# Binding an acidic surface on a YybH family protein

A surface crowded with carboxylates poses a chemical problem: each one is comfortable in water, and a binder that covers it must compensate for the water displaced. The site on this YybH family protein from Ruegeria was such a surface, with acidic side chains on a helix and neighboring loops, interspersed with nonpolar groups.

Target sequence: MYDGKTMRMAVRDELDKLFEDYLIAYRQADADGCAAMYSVEAQLFSPFGSATGRKAIAELHRDWFTEGTENKSLTVLDSGQSGNLAWCLASFSEGEAAENGVSLNVLERQANGTWLIQMSSLNES

Starting antibody Fv: VH: QVQLQESGPGLVKPSETLSLTCTVSGFSASKSDVHWVRQAPGKGLEWLGVIFYTGRTSYNTPFTSRLTISVDTSKNQFSLKLSSVTAADTAVYYCARRKFKALEHWGQGTLVTVSS VL: EIVLTQSPDFQSVTPKEKVTITCRASQSVFLRLHWYQQKPDQSPKLLIKHATTLASGIPSRFSGSGSGTDFTLTINSLEAEDAATYYCQQNRSKPYTFGQGTKLEIK

The predicted pose of the binder on its target:
């Protein structure tokens, strides 16, 4: 180990990991797992339903799962960070329909160092 | 621009098979779900079934023994076959594309009359 | 099978008035309730998706509300072109179903 320096993970890498975990939960139809990526008071807005709070977000995901989960995709397109806040733009597709949309996400780093989504806005491409 | 267009014979004899094609453009049949809906003259809308882009189908209960929905992705065409028709099957038949969980795009419909 | 019951079946309405149409589901459909407009000799047209979201190109005088079993379509300040039959539709549970329809006519 040189000079006590350590390599720090870029915020992009941390967000890629978060959305990988989200997709694993989504493909397993694990609504509570998907909602765990959101803060307790998070807001999710979309043309397919909106929800405030982690419990409501989990219920919204249970509804989305009724269309199937195996073809869900999500790719981070861009991201940035200022202090404990981050933003990310991601493309996504949902369920059994191979539909494309874009989400803007605002995330906050928690005291334990993990990122949670505070606000998410989904739009059609 | 998304378009769906139903085609097939306007007249079908009782006990025969009604056969329709839905030709689509502006989206790929291999990546979209298509539903079939019908409307008897002067009546409401009746959901017949869906073919998902995965190829899986689901049919409304009264039609499970008589209905086949299929797709030819190389032709961007969906097909509906309804066997053993009677006068009760006279209707306008629609194909419709699901986008973001709702039936966003509809064909113009085609009238099929079942008559001897 | 989830039955959707609309009310009223028919309503004669005056332009510029507020119109409400209800749809009741026999069991919860959560937010999976959509509204379609059908004018004579035309295909159905999506108005509202997921109970409350206006479809692209739909005028803001249309709005939807509700969740679970009780839903409402509202037309604020009716226009003559709104004379049509309106259908609710659920896709929470297969088989997917439509309401029986509500026909609006202009007085």
């Amino acid at each position: 180990m040189y000079d006590g320096k350590t390599m720090r993970m870029a915020v992009r890498d941390e967000l890629d990991k978060l959305f990988e975990d989200y997709l694993i939960a989504y493909r397993q139809a694990d609504a509570d797992g998907c909602a765990a990526m959101y803060s307790v008071e998070a807001q999710l807005f979309s043309p397919f339903g909106s929800a405030t709070g982690r419990k409501a977000i989990a219920e919204l995901h249970r509804d989305w799962f009724t269309e199937g989960t195996e073809n869900k995709s999500l790719t981070v397109l861009d991201s940035g960070q200022s202090g404990n806040l981050a933003w990310c733009l991601a493309s996504f597709s949902e369920g059994e329909a191979a539909e494309n949309g874009v989400s803007l996400n605002v995330l906050e780093r928690q005291a334990n160092g993990t990122w949670l989504i505070q606000m998410s806005s989904l739009n059609e491409s | 621009q998304v378009q769906l267009q139903e085609s097939g014979p306007g007249l079908v004899k009782p006990s025969e098979t009604l056969s329709l094609t839905c030709t689509v453009s502006g989206f790929s049949a291999s990546k979209s779900d298509v539903h079939w809906v019908r409307q008897a003259p002067g009546k409401g809308l009746e959901w017949l079934g869906v073919i998902f882009y995965t190829g899986r189908t689901s049919y409304n209960t009264p039609f499970t023994s008589r209905l086949t929905i299929s797709v030819d992705t190389s032709k961007n065409q969906f097909s509906l076959k309804l066997s053993s028709v009677t006068a009760a099957d006279t209707a306008v038949y629609y194909c419709a594309r699901r986008k973001f969980k709702a039936l966003e795009h509809w064909g113009q419909g085609t009238l099929v009359t079942v008559s001897s | 099978e989830i039955v959707l019951t609309q009310s009223p079946d028919f309503q004669s309405v005056t332009p510029k008035e507020k119109v409400t149409i209800t749809c009741r589901a026999s069991q919860s459909v959560f937010l999976r309730l959509h509204w379609y407009q059908q004018k004579p000799d035309q295909s159905p047209k999506l108005l509202i998706k997921h109970a409350t979201t206006l479809a692209s190109g739909i005028p803001s005088r249309f709005s939807g509300s509700g969740s679970g079993t009780d839903f409402t379509l509202t037309i604020n300040s009716l226009e003559a072109e709104d004379a049509a039959t309106y259908y609710c539709q659920q896709n929470r549970s297969k088989p997917y179903t439509f309401g029986q329809g509500t026909k609006l006519e202009i007085k």

All structures and binding outcomes here were computed, and none was tested experimentally. Numbering runs sequentially along each chain, without an antibody scheme. Binder residues are marked VH or VL, and unmarked numbered residues belong to the target. Each candidate was made from, and compared with, the best design so far, called the parent sequence.

## The VH loops and the target loops facing them

The first candidate combined VH Phe100 to Trp with VH Glu104 to Asp, and the predicted result was a large gain in binding. In CDR-H3, the phenylalanine had rested against Phe48, Glu99 and Glu124, with a backbone hydrogen bond to Glu99. Tryptophan kept these contacts, reached Pro47 and Phe92, and hydrogen bonded to Glu124. Neither residue at VH 104 made steady contact. The larger indole, with its NH donor, was a plausible cause, though the two effects were not separated. Both substitutions were carried forward.

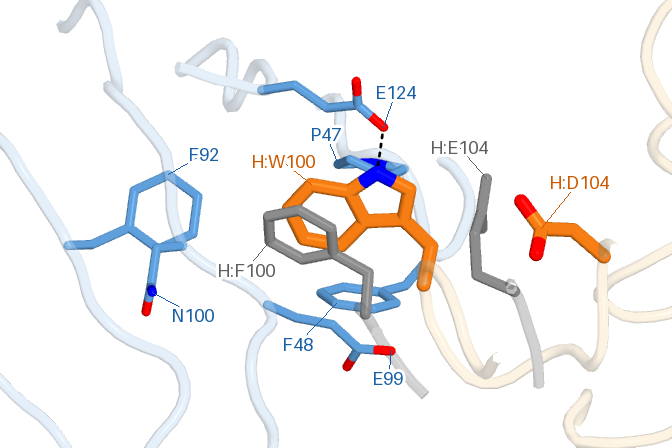
VH Phe100 to Trp and VH Glu104 to Asp near Pro47, Phe48, Phe92 and Glu124, with old side chains gray, new ones orange and target residues blue. Throughout, dashed lines are the polar contacts of just the one model drawn; the text counts only contacts that most of the models share.

With VH Asp33 to Glu, predicted affinity probably sank below that of the parent sequence. The CDR-H1 aspartate had fitted against Ala97 and Ala98 and hydrogen bonded to the Ala98 backbone. Glutamate only grazed Ala97, suggesting that one extra methylene spoiled the fit despite the conserved charge.

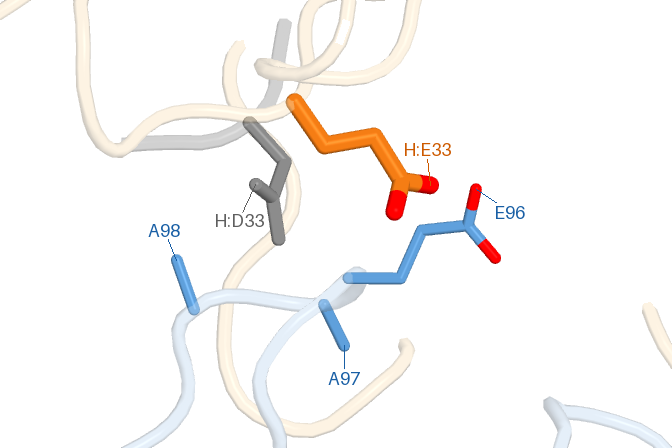
VH Asp33 to Glu beside Glu96, Ala97 and Ala98.

Against the parent sequence, VH Arg98 to Lys likely lost on modeled binding. This CDR-H3 arginine had formed salt bridges with Glu67 and Glu99, whereas lysine held only Glu67. A broad guanidinium group could apparently span two carboxylates that a single ammonium group could not.

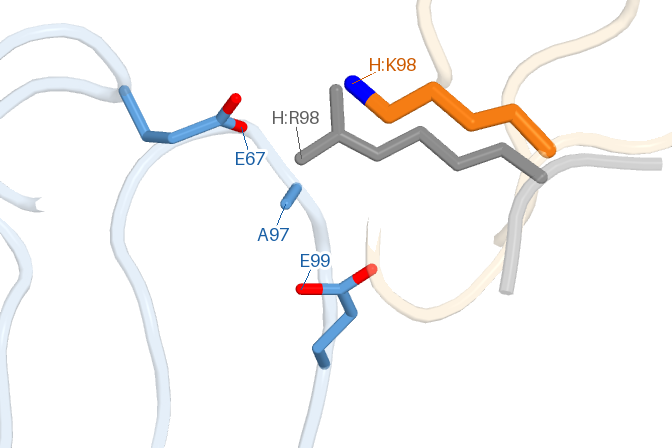
VH Arg98 to Lys with Glu67, Ala97 and Glu99.

VH Phe52 to Gly was predicted to be detrimental to binding. The CDR-H2 ring had covered Ala97, while glycine made no lasting contact, and VH Asp33 also lost its hold on Ala97 and Ala98. The ring may have helped seat this target loop.

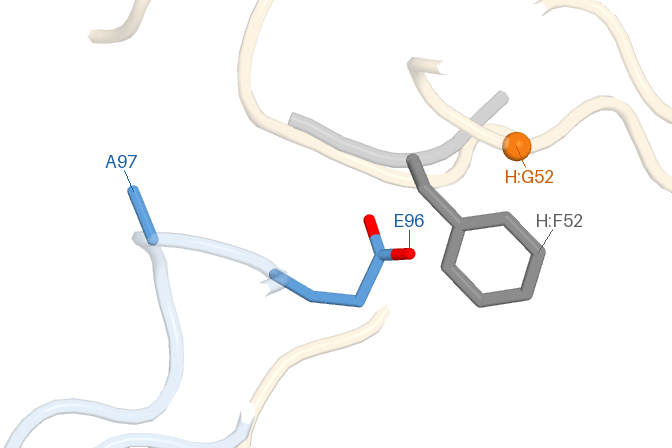
VH Phe52 to Gly near Glu96 and Ala97.

According to the structural model, VH Leu103 to Ile increased binding. Neither side chain at this CDR-H3 position steadily touched the target, and the only new proximity placed VH Asp33 near the like-charged Glu99. The contacts did not explain the gain. This candidate became the parent sequence.

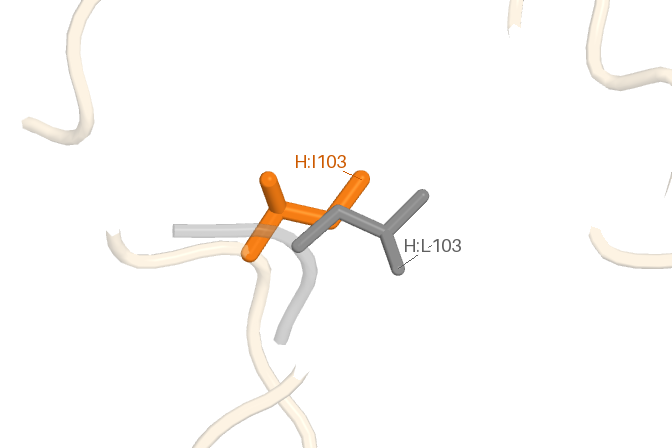
VH Leu103 to Ile, with no target residue close enough to draw.

## Around target Phe48 and Ala98

Our model estimated that VL Leu31 to Ile boosted binding. The CDR-L1 leucine had made no steady contact, and isoleucine merely brushed Phe48 and Gly49. Branching nearer the backbone may have favored a useful loop shape, but such light contact left the cause uncertain. The substitution was kept.

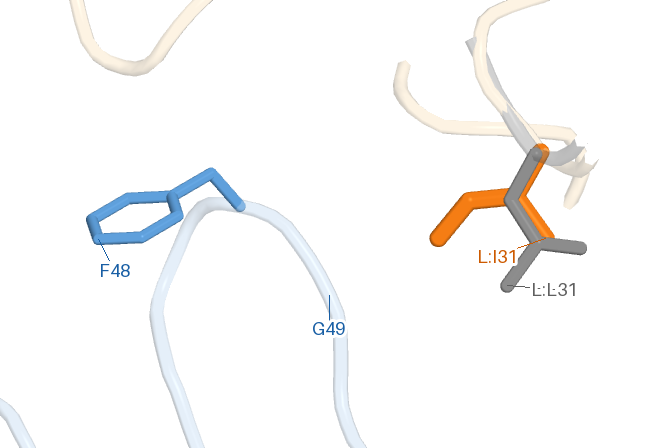
VL Leu31 to Ile near Phe48 and Gly49.

The next candidate changed VH Trp100 to Val, and a severe impairment of predicted binding followed. Valine still met Pro47, Phe48 and Glu124 and kept the backbone bond to Glu99. It lost the packing against Phe92, Glu99 and Asn100 and the hydrogen bond to Glu124. This single substitution suggested that the position needed the indole's reach and perhaps its donor, beyond simple hydrophobicity.

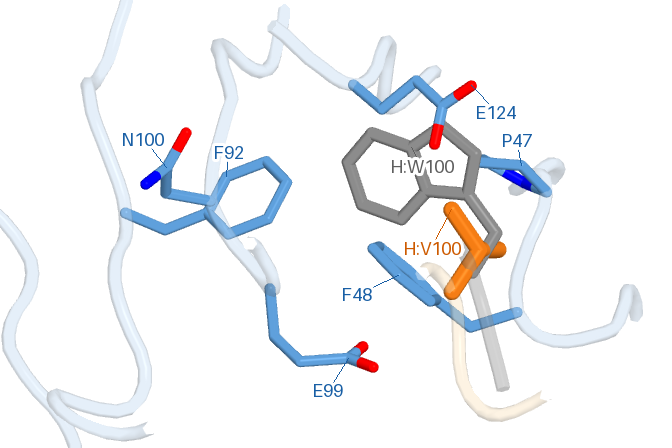
VH Trp100 to Val among Pro47, Phe48, Phe92, Glu99, Asn100 and Glu124.

For VH Asp33 to Phe, computed affinity probably fell far below that of the parent sequence. The ring lay against Glu96 and Ala97 but could not reproduce the aspartate's hydrogen bond to the Ala98 backbone. VH Tyr53 also lost Gly95 and Ala98, so the added bulk seemed to disturb a neighbor as well.

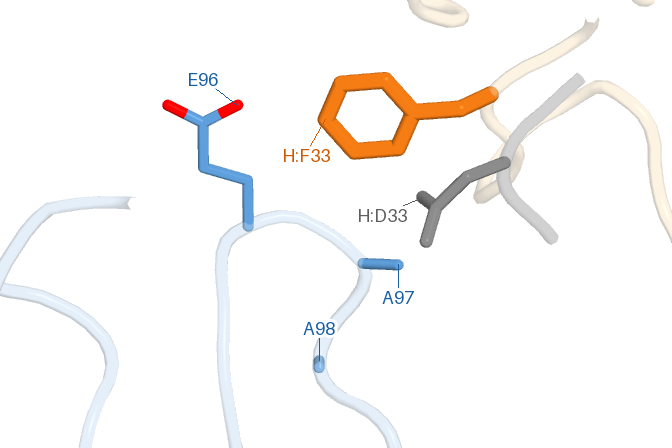
VH Asp33 to Phe beside Glu96, Ala97 and Ala98.

VH Arg98 to Asp together with VH Trp100 to Phe likely lost heavily to the parent sequence on modeled binding. Aspartate gave up both salt bridges and put negative charge where a cation had met Glu67 and Glu99. Phenylalanine retained only the packing against Pro47, Phe48 and Glu124, and the binder shifted on the target. Either substitution could have contributed.

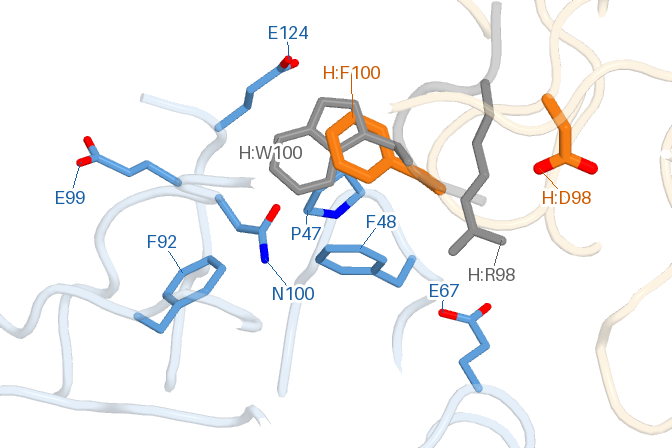
VH Arg98 to Asp and VH Trp100 to Phe with Phe48, Glu67, Glu99 and Glu124.

## The acidic helix and the loop carboxylates

VL Arg92 to His was expected to be harmful to binding. The CDR-L3 arginine had paired with Asp63 and leaned on Thr66 in the target helix, and histidine only skimmed both. Being shorter and mostly uncharged at neutral pH, it was presumably a poor replacement in a salt bridge. VL Arg32 also lost two hydrogen bonds.

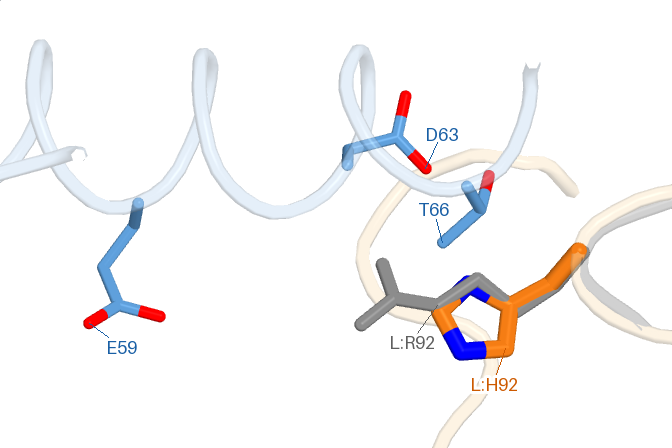
VL Arg92 to His facing Glu59, Asp63 and Thr66.

In the structural model, VH Ser32 to Asp with VH Lys99 to Ser greatly decreased binding. The first substitution ended a glancing contact with Ala98, and the second removed a salt bridge to Glu124. VH Asp33 also disengaged from Ala97 and Ala98. Both substitutions made the binder more negative against an acidic site, a plausible penalty, though their shares were unknown.

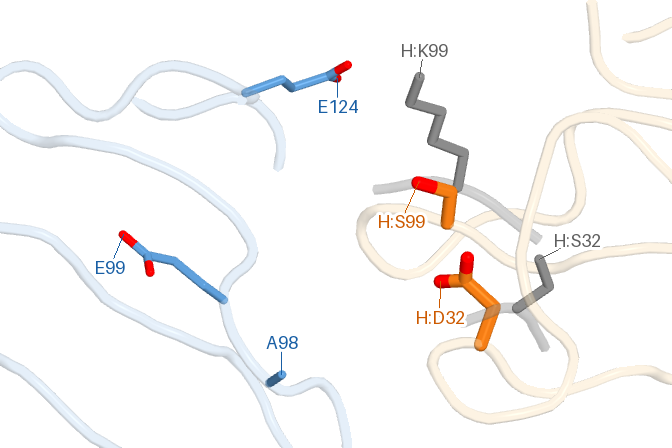
VH Ser32 to Asp and VH Lys99 to Ser near Ala98, Glu99 and Glu124.

Our model estimated that VH Arg98 to Gln with VL Phe30 to Tyr diminished binding. Tyrosine lay along Glu59, Leu60 and Asp63 just as phenylalanine had. Neutral glutamine lost the salt bridges to Glu67 and Glu99, which made it the likelier cause.

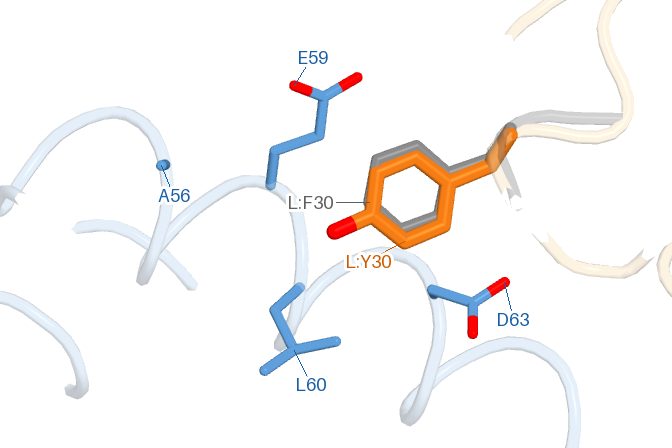
VL Phe30 to Tyr beside Ala56, Glu59, Leu60 and Asp63.

Changing VL Arg32 to His brought a large predicted loss of binding. This CDR-L1 arginine had formed salt bridges with Asp63 and Glu67, plus hydrogen bonds to Thr66 and the Asp63 backbone. Histidine touched and hydrogen bonded to Asp63 alone. It seemed to lack the length and charge needed to engage successive turns of the helix.

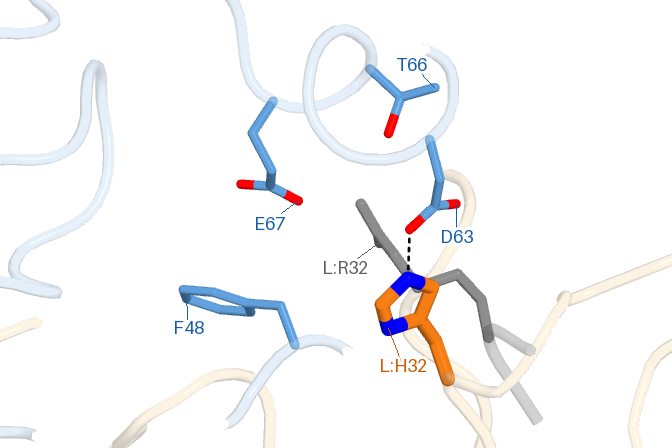
VL Arg32 to His with Phe48, Asp63, Thr66 and Glu67.

With VH Arg98 to Tyr and VH Lys101 to Arg, predicted affinity probably dropped far below that of the parent sequence. Tyrosine replaced two salt bridges with one hydrogen bond to Glu67. The new arginine kept the lysine's contact with Phe48, reached Trp64 and Glu67, and paired with Glu94, but lost a backbone bond to Glu99. VH Asp33 again let go of its loop. The added contacts apparently could not repay these losses.

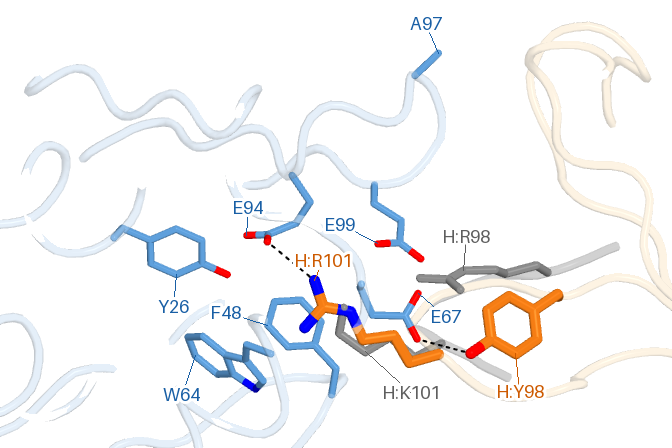
VH Arg98 to Tyr and VH Lys101 to Arg among Phe48, Trp64, Glu67, Glu94 and Glu99.

On its own, VH Arg98 to Gln likely lost to the parent sequence on computed binding. Two salt bridges gave way to faint contact with Ala97 and Glu99, and a new pairing of VH Lys101 with Glu67 did not appear to compensate. Glutamine was thus enough to cause a predicted loss without VL Phe30 to Tyr.

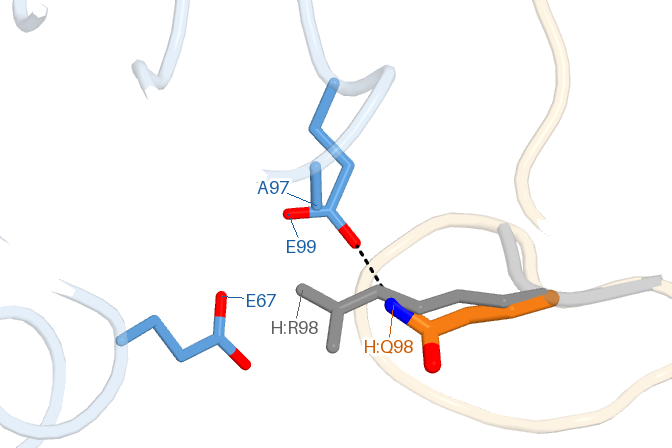
VH Arg98 to Gln near Glu67, Ala97 and Glu99.

## The target loop from Gly95 to Ala98

VH Ser32 to Gly with VH Tyr53 to Trp was predicted to be unfavorable for binding. Glycine gained a backbone hydrogen bond with Ala97. Tryptophan kept the tyrosine's contacts with Ala97 and Ala98, but left Gly95 and bonded to the Glu96 backbone instead. VH Asp33 lost its contacts with both alanines, so the new bonds may have displaced a better arrangement. Neither substitution was tested alone.

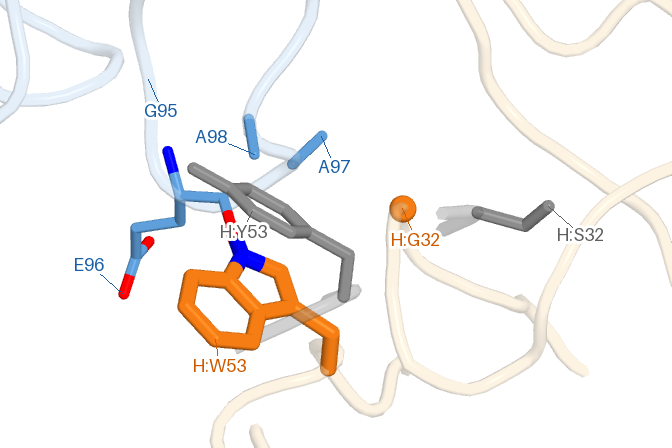
VH Ser32 to Gly and VH Tyr53 to Trp along Gly95, Glu96, Ala97 and Ala98.

According to the model, VH Asp33 to Pro sharply reduced binding. Proline touched only Ala97, giving up the packing and hydrogen bond at Ala98, and VH Tyr53 lost Gly95 and Ala97. The ring offered no polar side-chain group and may also have distorted CDR-H1.

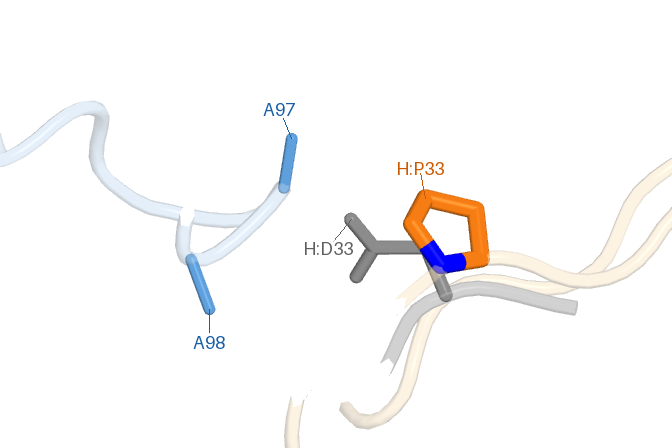
VH Asp33 to Pro beside Ala97 and Ala98.

## The interface as a whole

The best candidate carried VH Phe100 to Trp, VH Leu103 to Ile, VH Glu104 to Asp and VL Leu31 to Ile. It was predicted to bind far better than the starting Fv, and its interface was modeled with confidence.

Its sequence: VH: QVQLQESGPGLVKPSETLSLTCTVSGFSASKSDVHWVRQAPGKGLEWLGVIFYTGRTSYNTPFTSRLTISVDTSKNQFSLKLSSVTAADTAVYYCARRKWKAIDHWGQGTLVTVSS VL: EIVLTQSPDFQSVTPKEKVTITCRASQSVFIRLHWYQQKPDQSPKLLIKHATTLASGIPSRFSGSGSGTDFTLTINSLEAEDAATYYCQQNRSKPYTFGQGTKLEIK

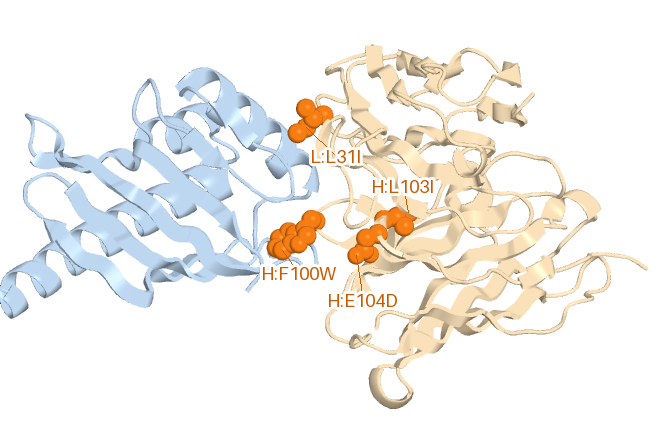
The whole complex, with the target pale blue, the binder pale orange and side chains that differ from the start as orange spheres.

The predictions favored long, positively charged side chains opposite the carboxylates: VL Arg32 and VL Arg92 on the helix, VH Arg98 between Glu67 and Glu99, and, less certainly, VH Lys99 at Glu124. They also favored tryptophan at VH 100, against Pro47, Phe48 and Phe92. The Gly95 to Ala98 loop was best served by a short hydrogen-bond acceptor, VH Asp33, alongside aromatic VH Phe52 and VH Tyr53. Isoleucine was preferred to leucine at VH 103 and VL 31, for reasons the contacts left unclear.

The changes to avoid, by these predictions, were replacing those arginines (even with lysine at VH 98), removing the rings at VH 52 or VH 100, and putting a longer, bulkier or more rigid residue at VH 33.